# Reshaping a nanobody against a WYL domain-containing protein

The target, a WYL domain-containing protein from Bacillota (possibly just one domain of it): MRIISKPIEMIAWFPTKNQPRPLRFRIQQPDESYQVVQVHRVQEVRKERLAGIDSFVFRCESEIDNQLQLYELKYLIRECRWLLYKM

The starting nanobody, 120 residues long: DVQLVESGGGLVQAGGSLGLSCAASGTFYTYSTLGWYRQAPGKQREMVATSEWNGLITYADSAKGRFTISRDNAKNTVYLQMNSLKPEDTAVYYCNYEAISSRVGIYDYWGQGTQVTVSS

Co-folded model of the target and the binder:
Amino acid sequence: MRIISKPIEMIAWFPTKNQPRPLRFRIQQPDESYQVVQVHRVQEVRKERLAGIDSFVFRCESEIDNQLQLYELKYLIRECRWLLYKM
Amino acid sequence: DVQLVESGGGLVQAGGSLGLSCAASGTFYTYSTLGWYRQAPGKQREMVATSEWNGLITYADSAKGRFTISRDNAKNTVYLQMNSLKPEDTAVYYCNYEAISSRVGIYDYWGQGTQVTVSS
Repeated sequence: MRIISKPIEMIAWFPTKNQPRPLRFRIQQPDESYQVVQVHRVQEVRKERLAGIDSFVFRCESEIDNQLQLYELKYLIRECRWLLYKM
Repeated sequence: DVQLVESGGGLVQAGGSLGLSCAASGTFYTYSTLGWYRQAPGKQREMVATSEWNGLITYADSAKGRFTISRDNAKNTVYLQMNSLKPEDTAVYYCNYEAISSRVGIYDYWGQGTQVTVSS
């Protein structure tokens, strides 16, 4: 997977008792339209601290353009922002 | 409305094994977490293991390698197989169902608990 680190809009569930759960996000296509990506499976979650910045990184799997795609989402804890991290 | 009934608790010697089950009934939602929590006397309730709708399974560090969570979706039942038990595993074990509906809100249901006692 290649590092992208693109900010994204995310619909997520924040349970009372654990890290946030990404549900779906959208990506802009070359024709400026948007494609909604449902987060179908989460294979693992890791907490990561880089340069003093705490994040959760989610290794995910979804069907995108009729192909099974692996990707990583990152949640920046203090900034409350989501990235499409790797794809 | 979700009701949770735990079973399988009991007394076991250190190094032994015990299987817990949690039968769930009622109305279920797509985005949900089923999990096992425990509380020893004088301590806060802590997560042991969770199983999520998206396939993610999470274990507490104290449970990794010894405990296995599994589920039977047809019976709406979640299991916790506990191996290599230690006296510090002594606690009341609770089943938890937490879910969200995009229209209504957050749901958080607990069972009444089942006692696990591990003697040395």

The site combined target strand residues W13, R21, L23 and H40 through V45 with a loop running from P15 to Q19. Both chains are numbered sequentially, with no antibody scheme. All structures and binding changes here are a computational model's predictions, not observations.

A script chose the substitutions, and each round was compared with the best design so far, the current lead.

## The V42 strand and the W13 face

Round 1 changed L to I at position 56, in CDR2, and was predicted to bind far worse than the starting design. The binder's L56 had rested against target V42, E44 and V45, but the variant could not be placed with confidence. Isoleucine branches closer to the backbone than leucine, which may have made it a poor fit against this strand.

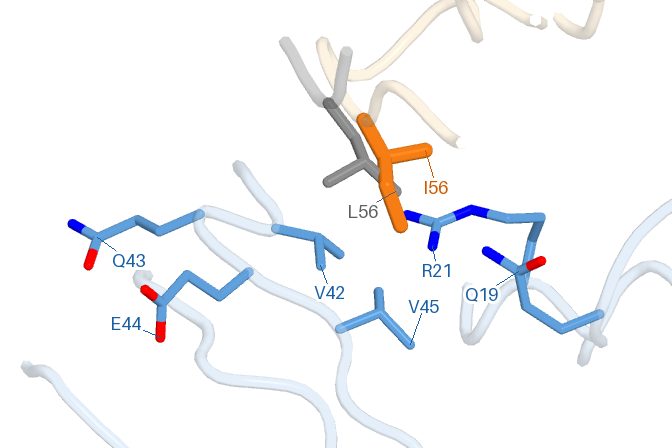
L to I at position 56 near target V42, E44 and V45, with the old side chain gray, the new one orange and target residues blue. Dashes in these pictures mark polar contacts in a single prediction; a bond that most other predictions lack is treated as absent in the text.

In round 2, after S to N at position 32, predicted affinity was about unchanged. Both versions of this CDR1 residue only grazed target W13, so the swap had little to alter. It was not kept.

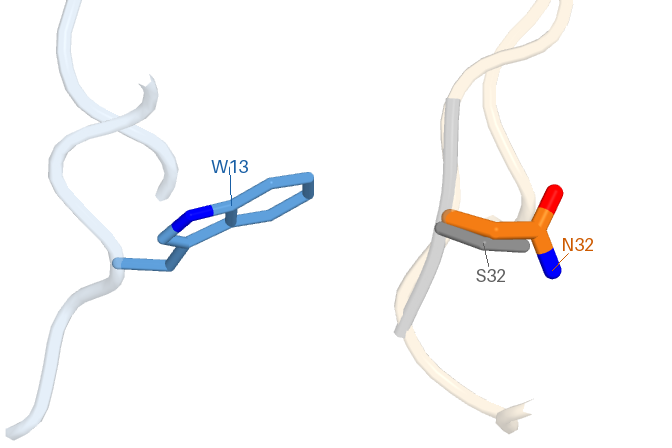
S to N at position 32, beside target W13.

Round 3 paired W to Y at position 53 with D to E at position 108, a combination computed to be strongly destabilizing for binding. The binder's W53 had lain across target W13, R21 and L23, while its D108 formed a salt bridge with target K17. The variant had no reliable pose. A smaller ring or a longer acid could have been responsible, and this round could not separate them.

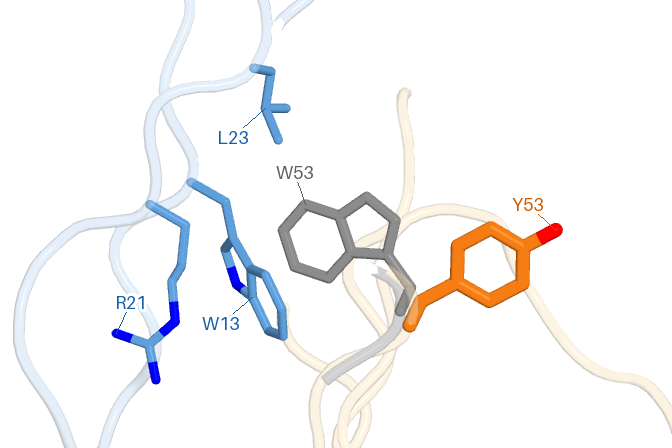
W to Y at position 53 near target W13, R21 and L23, with the variant overlaid on the earlier pose.

## R21, W13 and the K17 loop

Round 4, E to R at position 52, was expected to bind far worse than the current lead. The binder's E52 had leaned on target R21 and formed a salt bridge with it. With arginine there, no convincing complex emerged, plausibly because an attractive pair had become two positive charges side by side.

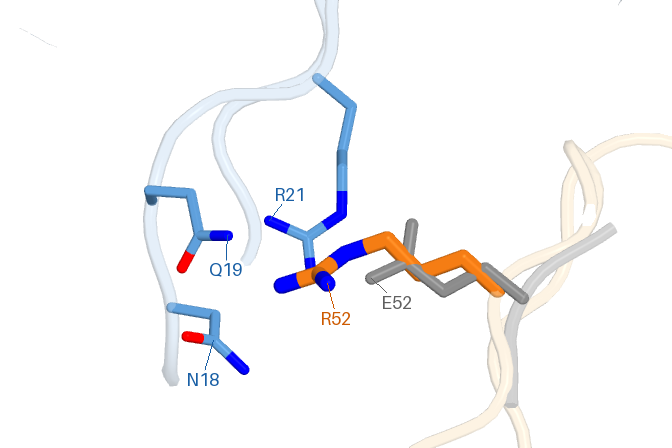
E to R at position 52 near target N18, Q19 and R21, superimposed on the earlier pose.

After I to Y at position 100 in round 5, modelled affinity stayed about level. Tyrosine sat against target W13 as isoleucine had, and the binder's N96 gained a hydrogen bond to target K17. This CDR3 position apparently had room for a ring but drew no clear benefit from it, so isoleucine stayed.

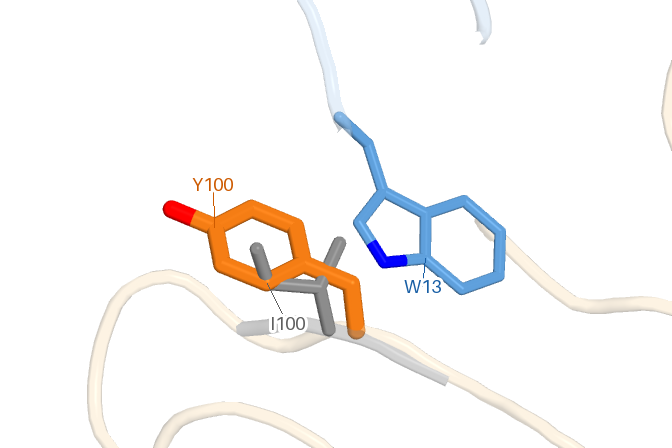
I to Y at position 100, next to target W13.

Round 6 combined E to K at position 98 with D to E at position 108, and the predicted effect on binding was severely destabilizing. The binder's E98 had touched target W13 and P15, hydrogen-bonded to the backbone and side chain of T16, and joined binder D108 in pairing with target K17. The variant's placement was uncertain, and either substitution might have contributed.

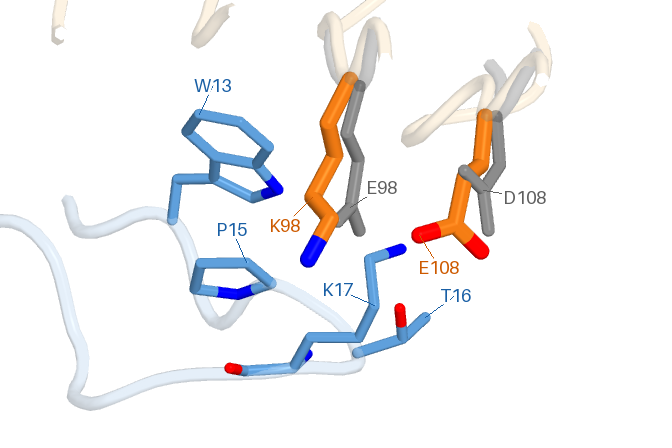
E to K at position 98 and D to E at position 108, laid onto the earlier pose near target W13, P15, T16 and K17.

Round 7 tried E to K at position 98 alone, and it was predicted to bind far worse than the current lead. Again there was no trustworthy pose, so this charge reversal was enough by itself. Lysine cannot accept hydrogen bonds from target T16 as glutamate can, and it would likely repel K17.

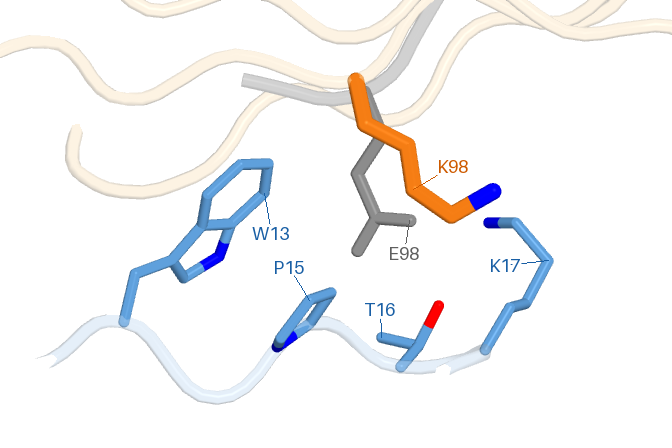
E to K at position 98, overlaid on the earlier pose beside target W13, P15, T16 and K17.

With I to G at position 100 in round 8, computed affinity fell sharply. Glycine left no side chain to cover target W13, and the model could not settle on a complex. Since tyrosine had been tolerated, the position seemed to need some bulk, though extra loop flexibility may also have mattered. The starting design remained the current lead.

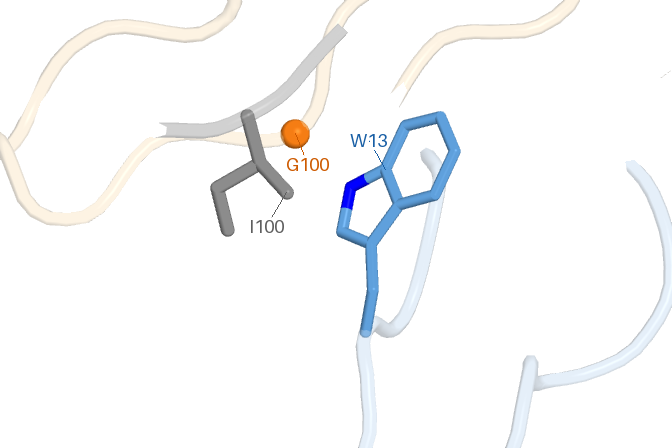
I to G at position 100, with target W13 drawn.

## Around W13 and along the V42 strand

Round 9 changed T to I at position 33, which was predicted to stabilize binding. Threonine had only skimmed target W13, whereas isoleucine nestled against W13, P15 and N18. Nearby, the binder's Y31 also came into contact with W13. Replacing a hydroxyl with a larger, greasy group probably filled the space beside the tryptophan and proline rings. This became the current lead.

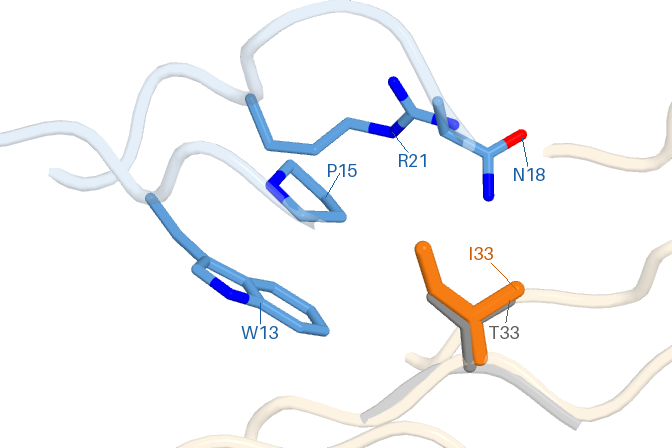
T to I at position 33, among target W13, P15, N18 and R21.

Round 10, N to D at position 54, was modelled to bind worse than the current lead. The binder's N54 had touched target V42 and shared a backbone-to-backbone hydrogen bond with it. Aspartate still hydrogen-bonded to the V42 backbone and added a salt bridge to target R21, but it lost the packing on V42, and binder E52 stopped packing against R21. In this setting, the new charge pair apparently did not repay those losses, and asparagine stayed.

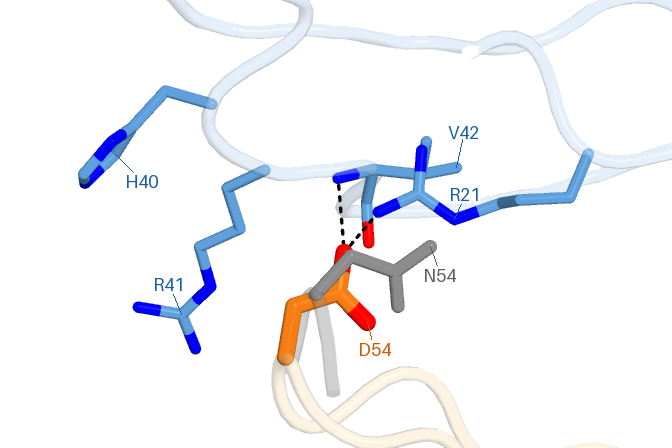
N to D at position 54, near target R21, H40, R41 and V42.

After L to V at position 56 in round 11, predicted affinity dropped steeply. Valine still reached target V42 but had lost leucine's contacts with E44 and V45. Together with the isoleucine result, this suggested that the strand suited leucine's shape, with its branch farther from the backbone. The variant was dropped.

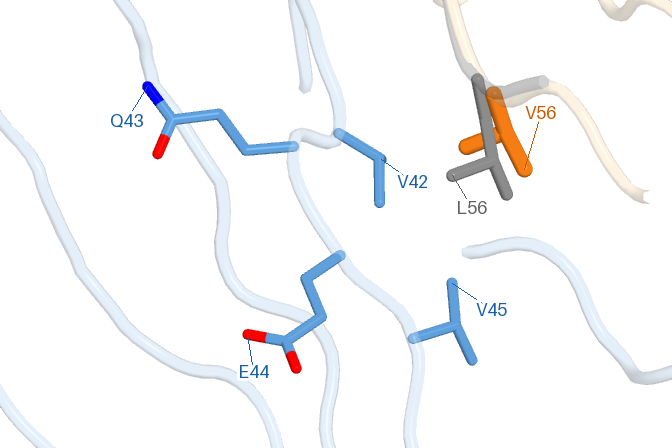
L to V at position 56, alongside target V42 through V45.

Round 12 changed I to L at position 100 and was computed to be stabilizing for binding. Both side chains lay against target W13, so the contacts alone did not explain the gain. Leucine may simply have met the ring at a more comfortable angle. The current lead now carried I33 and L100.

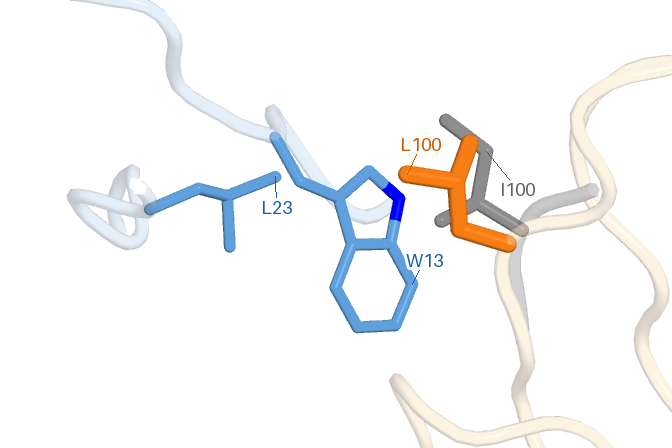
I to L at position 100, near target W13 and L23.

## R21 and its neighbors

Round 13 combined S to N at position 32 with N to D at position 54, and was predicted to bind better than the current lead. The binder's N32 still only brushed target W13. Its D54 gave up packing on target V42, formed a salt bridge with R21, touched R41 and hydrogen-bonded to the V42 backbone. Elsewhere, binder I33 and T50 picked up packing and a hydrogen bond, respectively, with target N18, while binder E52 lost its packing against R21.

Neither substitution had helped alone, but those trials preceded L100. The gain could therefore have depended on the pairing, the new background or both. Both substitutions were carried forward.

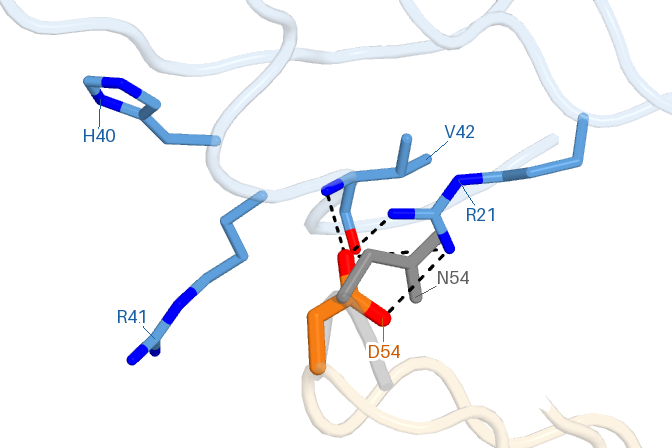
N to D at position 54, with target R21, H40, R41 and V42 drawn.

With E to D at position 52 in round 14, modelled affinity improved. The shorter acid kept the salt bridge to target R21, and the binder's L56 now touched that arginine too. Unlike the charge reversal in round 4, this preserved the attraction, and it perhaps let CDR2 settle more closely around R21. It became the current lead.

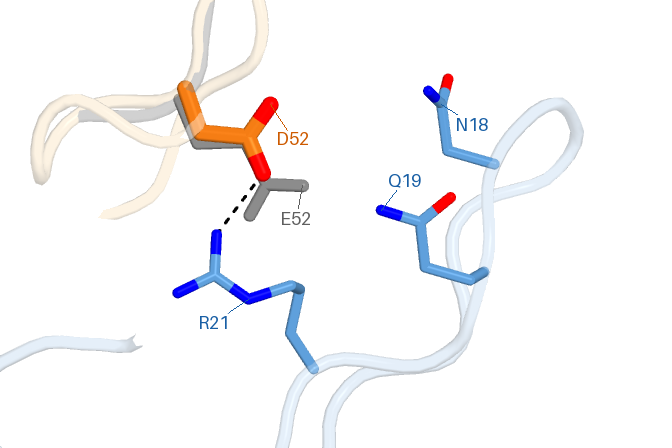
E to D at position 52, near target N18, Q19 and R21.

Round 15, N to F at position 32, was predicted to destabilize binding. Despite its size, phenylalanine made no more than asparagine's glancing contact with target W13. Meanwhile, the binder's D54 lost its salt bridge to target R21 and its hydrogen bond to the V42 backbone. The bulky ring may have disturbed the neighboring loop, and N32 was retained.

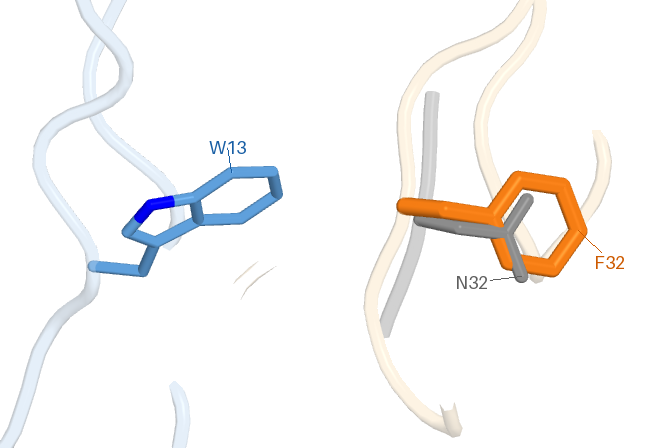
N to F at position 32, beside target W13.

Round 16 changed D back to N at position 54 and was expected to bind far worse than the current lead. Asparagine kept contact with target R41 and restored the original packing and backbone pairing with V42, but the salt bridge to R21 disappeared. The hydrogen bond to target N18 also passed from binder T50 to binder E98.

Aspartate had been a predicted liability in round 10, yet here it was strongly preferred, and it stayed. Its value seemed to depend on the surrounding binder, which by now had N32, D52 and L100.

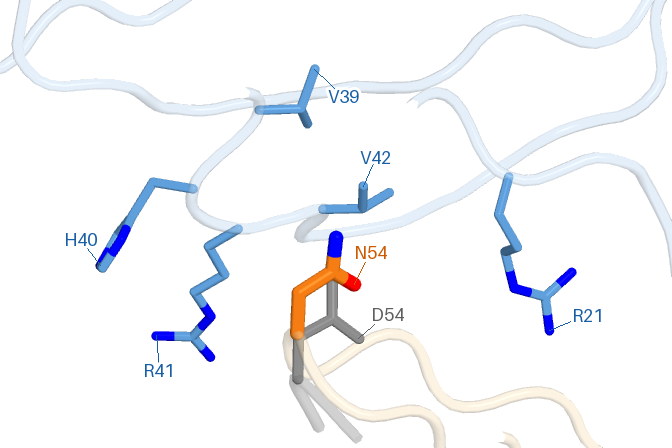
D to N at position 54, near target R21 and V39 through V42.

## The T16 loop and W13

After E to D at position 98 and L to M at position 100 in round 17, predicted affinity was greatly reduced. The binder's D98 kept its contact with target W13, a hydrogen bond to T16 and the salt bridge to K17. However, it lost glutamate's packing against P15 and T16 and the hydrogen bond to the T16 backbone. Binder M100 touched target L23 as well as W13. A shorter acid falling short of the loop was a plausible cause, but neither substitution was tested alone, and neither was kept.

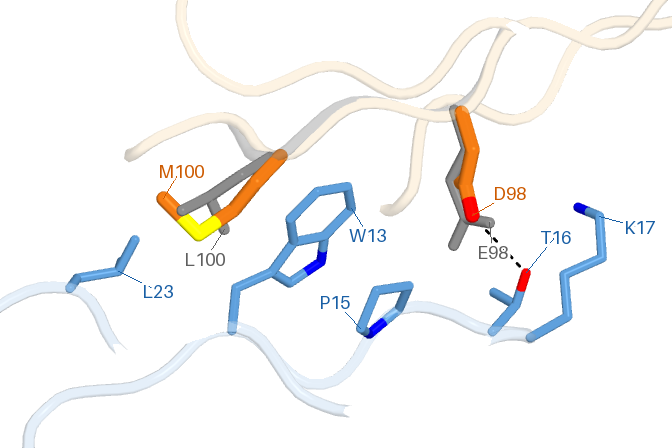
E to D at position 98 and L to M at position 100, near target W13, P15, T16, K17 and L23.

## The whole interface

The best design overall came from round 14 and differed from the start by carrying N32, I33, D52, D54 and L100. It was predicted to bind far better than the starting nanobody, with a confidently modelled interface.

Its sequence: DVQLVESGGGLVQAGGSLGLSCAASGTFYTYNILGWYRQAPGKQREMVATSDWDGLITYADSAKGRFTISRDNAKNTVYLQMNSLKPEDTAVYYCNYEALSSRVGIYDYWGQGTQVTVSS

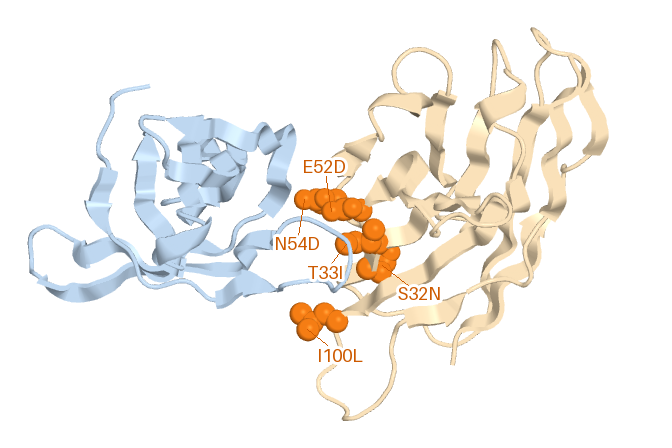
The final complex, with the target pale blue, the binder pale orange and the side chains that differ from the start as orange spheres.

Around target W13, the predictions favored hydrophobic cover from binder Y31, I33, W53 and L100, with Y31 and W53 also reaching target L23. Leucine did best at binder position 100, tyrosine matched isoleucine, and glycine fared badly. Binder position 32 sat at the margin, where asparagine was preferred to phenylalanine.

At target R21, they favored aspartates at binder positions 52 and 54, although D54 paid off only alongside other changes. Along the target's V42 strand, they favored leucine at binder position 56 over isoleucine or valine.

At the target's P15 to N18 loop, the favored design used binder E98 to engage T16 and K17, with binder D108, Y37 and W110 also meeting K17, and T50 bonding to N18. W53 and D108 were never changed alone, so their exact requirements remained open, as did the ideal acid length at position 98. Above all, the predictions favored keeping positive charge out of binder positions 52 and 98, where the target presented R21 and K17.